# Interface edits in a minibinder against bacterial tRNA(adenine(34)) deaminase

The target was bacterial tRNA(adenine(34)) deaminase.

Target sequence: MCIAIEEAEKGRAMGEQPFGAAVVIDGEVVVSTPSLKVSRCDCTAHSETLAVGMATQKLGRRHIPEAVFYATCEPCPMCLGAILNSGIKTLVLGARNEDIKQLATLAFNFGDYSAESFAKMVGWDLAVVTGVMHEECVDLYRTAAVELTR

Starting binder sequence: AVDEALQEFIRSYDRGSRRLRRLAKRGKNRKELKKLLRDFQKQSEKYRRKILKYGDPKSPEFIRILKHMSNALIYMIRRAIKKA

The two are predicted to dock like this:
Amino acid sequence: MCIAIEEAEKGRAMGEQPFGAAVVIDGEVVVSTPSLKVSRCDCTAHSETLAVGMATQKLGRRHIPEAVFYATCEPCPMCLGAILNSGIKTLVLGARNEDIKQLATLAFNFGDYSAESFAKMVGWDLAVVTGVMHEECVDLYRTAAVELTR
Amino acid sequence: AVDEALQEFIRSYDRGSRRLRRLAKRGKNRKELKKLLRDFQKQSEKYRRKILKYGDPKSPEFIRILKHMSNALIYMIRRAIKKA
Repeated sequence: MCIAIEEAEKGRAMGEQPFGAAVVIDGEVVVSTPSLKVSRCDCTAHSETLAVGMATQKLGRRHIPEAVFYATCEPCPMCLGAILNSGIKTLVLGARNEDIKQLATLAFNFGDYSAESFAKMVGWDLAVVTGVMHEECVDLYRTAAVELTR
Repeated sequence: AVDEALQEFIRSYDRGSRRLRRLAKRGKNRKELKKLLRDFQKQSEKYRRKILKYGDPKSPEFIRILKHMSNALIYMIRRAIKKA
């Protein structure tokens, strides 16, 4: 989680929304990245989607089921789809969308969506560990330099 | 019981991570970082044994999660020791 938080802090310093992600195999970081949505003007350039693509490219294989995915905040449906498509079975979260939706009234309202419920709906086995470095992760969004949007 | 043991591990992981972040800001804290490494490794093994002791159907999954998270924090502490 510390690396994902570092990426979020780095992204904030660049004018990004403070989302960070890391893909880890056997305790070693394969890739880590902030969101690049603002700098690239690309609504899909979320830290989670970028991290999945970067990890599979770096490893030269499309499926990495042994990896553990760290995110400072619960992935949206788009990013969770990317994580699941890589075969990743373990997700470690700092904050939930519910924890931060009051900070971004037009974002993070996904109805009854959760990472677990979405994975179950599509028949994929996903272990979710939440609340890891929770206060530090929520604090990223309290101190965001830009508006938190989709 | 086994869910609670994983939560206890997560709290230990968070304490270790917070201490790592404080020590990394100070610089020149190699001795304290090495102590953090030993203390966390000891606690991680304690919670691994506790989860195994329950023999719950969730224990293999929780052991896998604990191992990956522990190795990730150990990696970060070792990286900080090199920089100290």

All structures and binding outcomes below are predictions drawn from modeled interfaces, not measurements.

## Y13A, D14W and R18L

The first mutant changed three residues in binder helix 1. Y13 had hydrogen-bonded to the backbone of target M1 and touched V132, D14 had hydrogen-bonded to the backbone of target M133, and R18 had contacted M133 and formed a salt bridge with E136.

Predicted binding was much weaker than for the starting design, and the mutant could not be placed reliably on the target. Removing several polar anchors together was a plausible cause.

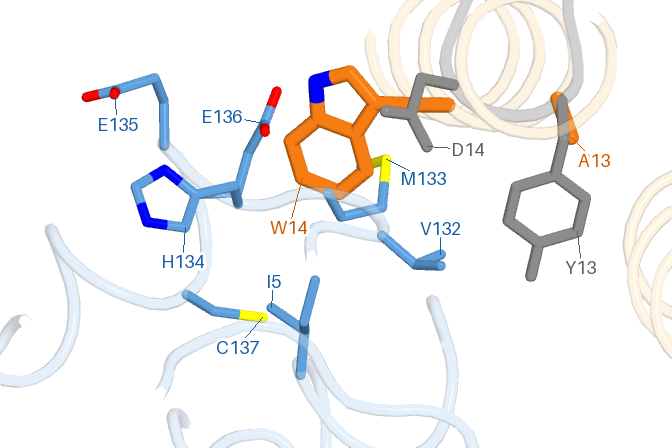
Y13A and D14W overlaid on the earlier pose near target V132, M133 and E136, with old side chains gray, new ones orange and target residues blue. Here and below, any dashes link polar atoms that lie close in one sampled model; the description keeps to bonds found in a majority of the models.

## K34E and E61R

Two binder charges were reversed: K34 in helix 2 had no persistent target contact, while E61 in helix 3 lay against target A127.

The result was a large predicted loss. E34 stayed off the interface, and R61 kept the A127 contact while adding a salt bridge to target D125. These contacts did not explain the loss.

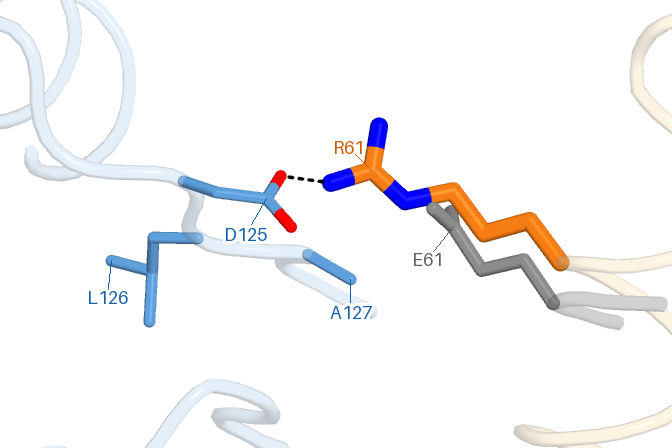
E61R beside target D125, L126 and A127.

## R64K, I65V and M76N

In binder helix 3, R64 had hydrogen-bonded to target T90, while I65 and M76 had rested against target V129 and I3, respectively.

Predicted binding was sharply reduced. V65 and N76 kept their partners, but K64 made no lasting contact. The missing hydrogen bond and the smaller nonpolar surfaces at positions 65 and 76 may all have contributed.

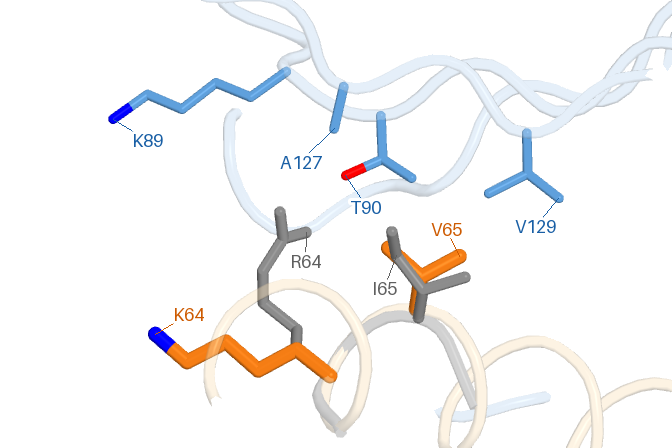
R64K and I65V near target T90, A127 and V129.

## I10W and I65L

Binder I10 in helix 1 and I65 in helix 3 both leaned on target V129. One became a bulky aromatic, the other a differently branched isomer.

The pair was expected to hurt binding severely, and no dependable bound arrangement emerged. Reshaping both side chains may have spoiled their fit around the same valine.

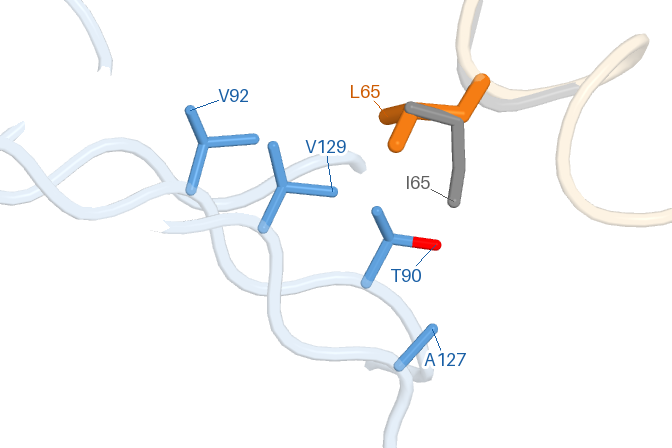
I65L among target T90, V92, A127 and V129.

## I10D, H68R and M69W

These edits faced a group of target valines. Binder I10 had touched V129, while in helix 3, H68 had met V68 and M69 had met V92 and V132.

Predicted binding fell steeply, leaving the binder's position uncertain. Charged side chains are costly to bury against valines, and tryptophan may have been too bulky to replace a flexible methionine.

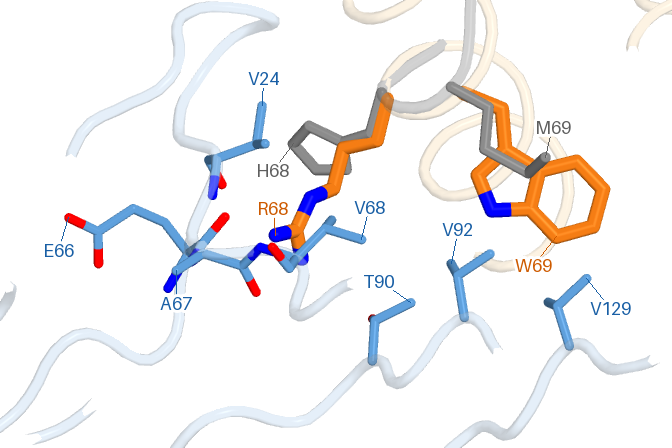
H68R and M69W overlaid on the earlier pose near target V68, V92 and V129.

## D14V and M69Y

Binder D14 had supplied a hydrogen bond to the target M133 backbone, and binder M69 had nestled against target V92 and V132.

A large predicted loss followed, with no trustworthy model of the complex. Valine's side chain cannot hydrogen-bond, and tyrosine's rigid ring and hydroxyl may have suited the nonpolar patch poorly.

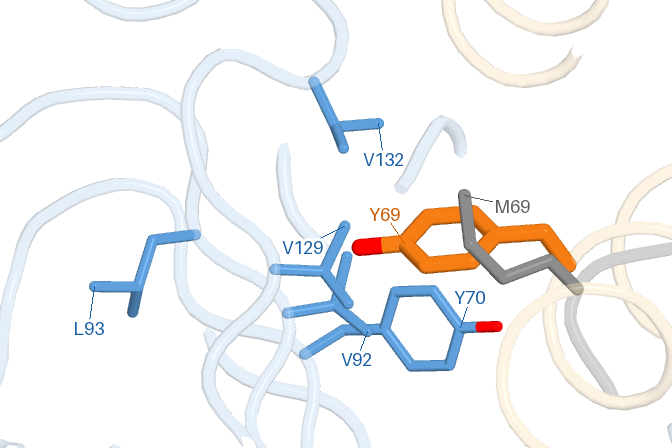
M69Y overlaid on the earlier pose near target Y70, V92 and V132.

## I65T and N71Y

In binder helix 3, I65 had contacted target V129, whereas N71 had only grazed target D26 and G27.

Predicted binding was weaker. T65 touched target T90 and V129, and Y71 only brushed G27. Binder F62 gained contacts with target V128 and V129, and binder L66 with V129, but I10 lost V129 and R64 lost its hydrogen bond to T90. This suggested that the helices had settled into a less favorable position.

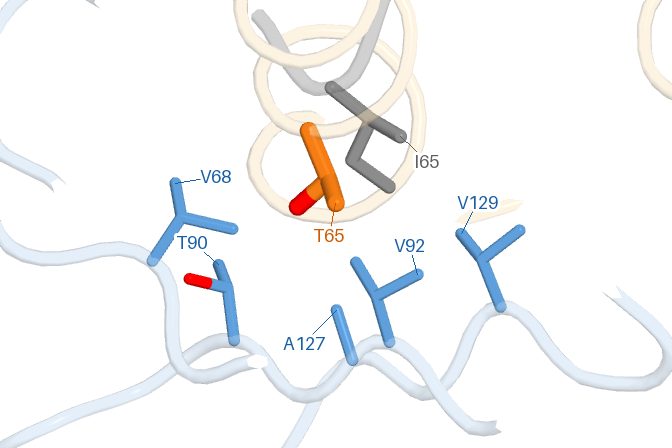
I65T near target T90, V92 and V129.

## Y13G, E61K and R79Q

Binder Y13 had engaged target M1 and V132, E61 had touched target A127, and R79 in helix 3 had made glancing contact with target I3 and E6.

Predicted binding was greatly reduced, so the starting design remained the best design so far. K61 still touched A127, but G13 and Q79 had no stable partners, and binder R64 lost its hydrogen bond to target T90. Glycine removed the aromatic anchor and may also have loosened helix 1.

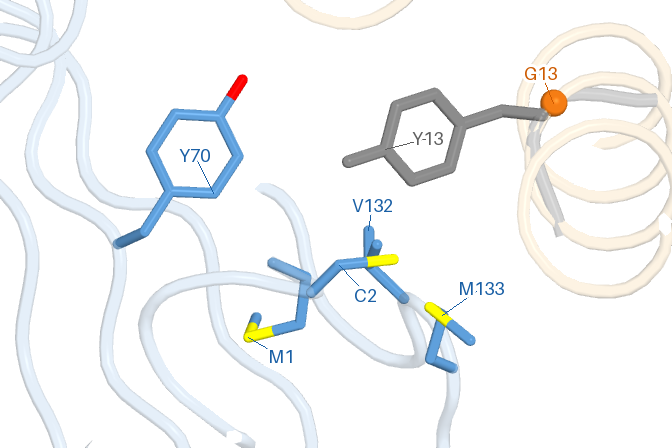
Y13G near target M1, Y70 and V132.

## L6F, L20Y and A72H

Neither L6 nor L20 in binder helix 1 had consistently reached the target. A72 in helix 3 had only skimmed target V24, G27 and Y70.

This mutant gave a large predicted gain and became the best design so far, with all three edits carried forward. F6 reached target V129 and Y20 reached target C2. H72 fitted against V24, G27 and Y70 and hydrogen-bonded to the G27 backbone. The larger rings probably filled unused space without sacrificing established anchors, although their separate contributions were not resolved.

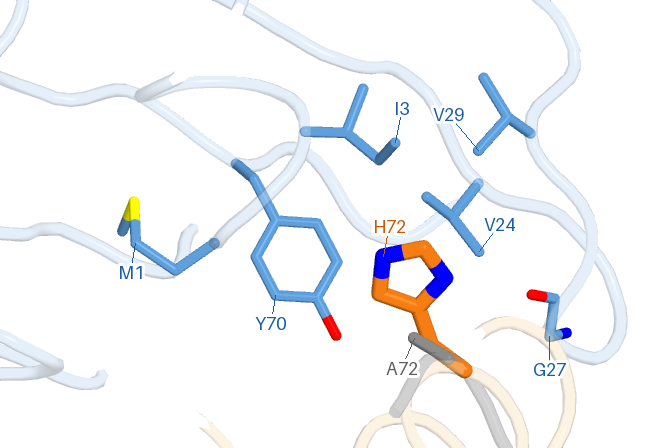
A72H among target V24, G27 and Y70.

## Y13T, D14E and M69E

In the updated binder, Y13, D14 and M69 all touched target V132. Y13 and D14 also hydrogen-bonded to the target backbone at M1 and M133, respectively, and M69 touched target V92.

Predicted binding was far weaker than for the best design so far, and the binding mode was unresolved. Placing glutamate against valines and removing the tyrosine ring were both likely liabilities.

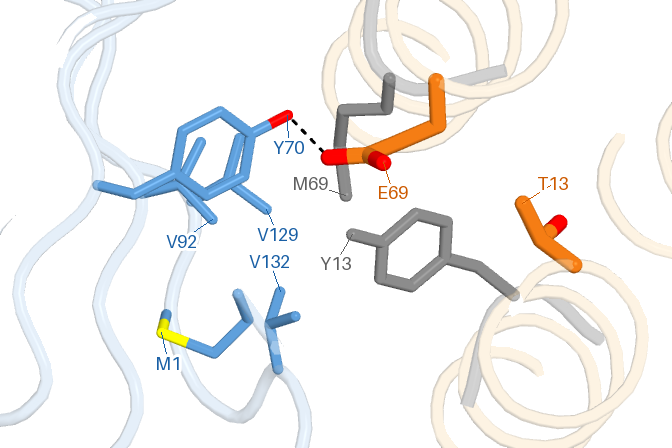
Y13T and M69E near target M1, V92 and V132.

## F6N and Y13F

Binder F6 had lain against target V129, and Y13 had combined a contact with target V132 and a hydrogen bond to M1.

Together the edits were expected to hurt greatly. N6 disengaged, while F13 kept V132 but lacked the hydrogen bond. Binder F62 and L66 picked up target V129 and I65 picked up A127, whereas I10 lost V129 and V132 and R64 lost its bond to T90. The missing ring at position 6, the missing hydroxyl at position 13, or both may have let the binder slide.

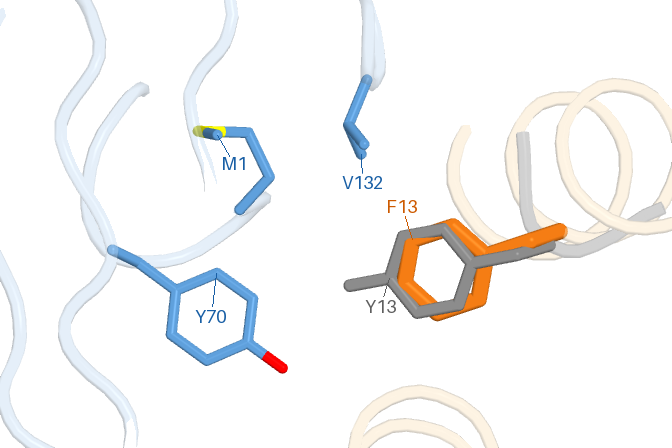
Y13F beside target M1, Y70 and V132.

## F6H, I10L and Y13E

Along one face of binder helix 1, F6 had met target V129, I10 had met V129 and V132, and Y13 had engaged M1 and V132.

The predicted loss was large, and the mutant had no well-defined placement. A more polar ring and a carboxylate probably matched this hydrophobic stretch of the target poorly.

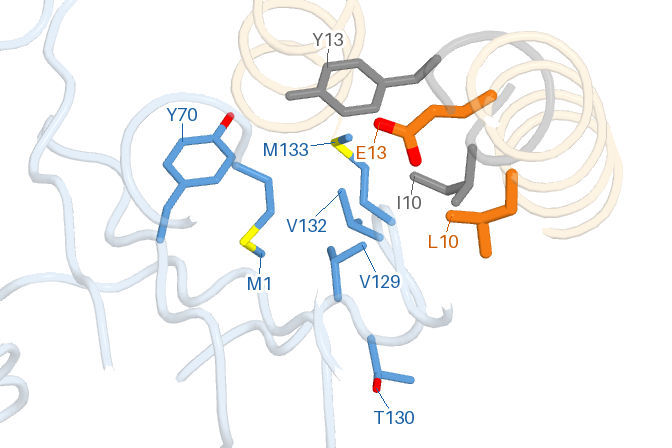
I10L and Y13E near target M1, V129 and V132.

## D14N, H72Q and M76L

Binder D14 had touched target V132 and hydrogen-bonded to M133. H72 had contacted target V24 and Y70 and hydrogen-bonded to G27, and M76 had touched target I3.

Predicted binding was essentially unchanged, and the mutant was not retained. N14 hydrogen-bonded to the backbones of target G131 and M133, binder R18 gained a contact with M133, and L76 kept I3. Q72 still touched V24 and G27 but lost Y70 and the hydrogen bond. Gains and losses may have cancelled.

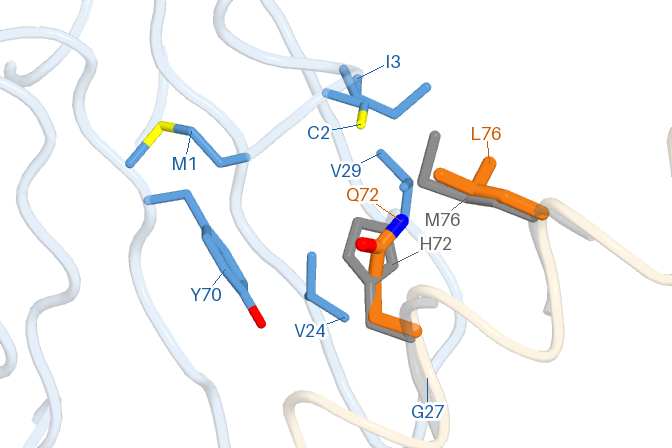
H72Q and M76L near target I3, V24, G27 and Y70.

## D14N, R21M and R26A

In binder helix 1, D14 had engaged target V132 and M133, and R21 had touched target C2 and formed a salt bridge with E9. R26 had no regular partner on the target.

Predicted binding stayed about level, leaving the best design so far in place. N14 again added the G131 hydrogen bond, and binder R18 reached M133. M21 kept C2 without the salt bridge, and A26 remained unengaged. The new hydrogen bond may have offset the lost charge pair.

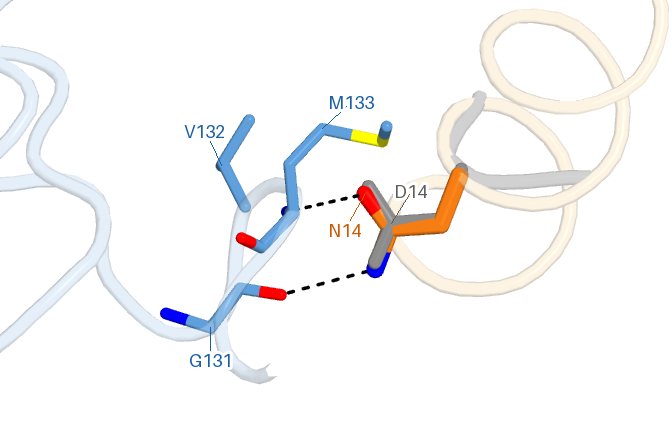
D14N beside target G131, V132 and M133.

## D14N and R64W

Binder D14 had hydrogen-bonded to the target M133 backbone, and R64 in helix 3 had hydrogen-bonded to target T90.

Predicted binding improved, and both edits were carried forward. N14 bonded to the backbones of G131 and M133, while W64 spread across target E66, V68 and T90. The broad indole surface probably compensated for arginine's hydrogen bond in a way lysine had not, although neither edit was tested alone.

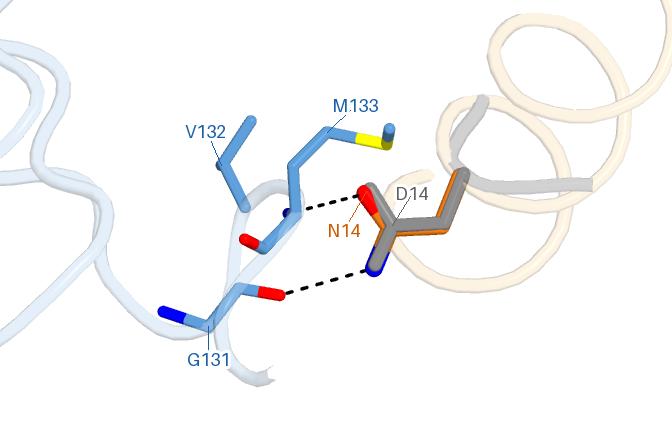
D14N with target residues G131 to M133.

## I10S, Y13L and N71M

Binder I10 had covered target V129 and V132, Y13 had engaged target M1 and V132, and N71 had lightly touched target G27.

Predicted binding was much weaker, with no reliable bound structure, and the edits were dropped. Serine offers little nonpolar surface and leucine lacks tyrosine's hydroxyl, which likely undermined the fit of helix 1.

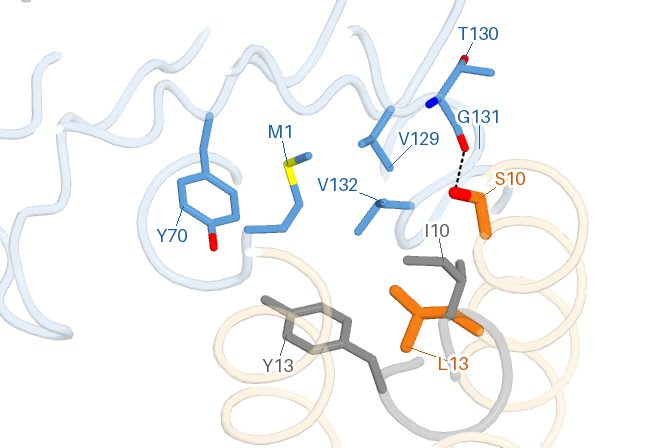
I10S and Y13L near target M1, V129 and V132.

## L6F, D14N, L20Y, R64W and A72H combined

The best design overall carried these five edits. Its predicted binding was far stronger than that of the starting design, and its interface was modeled with confidence.

Final binder sequence: AVDEAFQEFIRSYNRGSRRYRRLAKRGKNRKELKKLLRDFQKQSEKYRRKILKYGDPKSPEFIWILKHMSNHLIYMIRRAIKKA

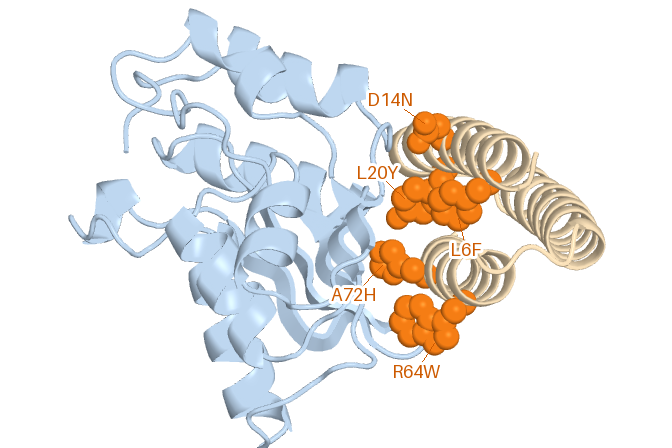
The final complex, with the target pale blue, the binder pale orange and the side chains from L6F, D14N, L20Y, R64W and A72H as orange spheres.

The predictions favored a hydrophobic center in which binder F6, I10, I65 and M69 covered target V92, V129 and V132. Around it, they favored side chains that hydrogen-bond to the target backbone: tyrosine at binder position 13 for M1, asparagine at 14 for G131 and M133, and histidine at 72 for G27.

At the edges, the preferred design set aromatic Y20 against target C2, and W64 against target E66, V68 and T90. It kept binder R18 and R21 paired with target E136 and E9, along with binder H68, Y75 and M76 against target V68, E28 and I3, respectively.

The predictions argued against replacing binder Y13, reshaping I10 or I65, putting a charge or bulky ring at position 69, or making position 61 positive. Each of these came with other edits, so individual blame remained uncertain. Overall, they favored preserving the nonpolar center and its backbone hydrogen bonds while extending aromatic contacts around it.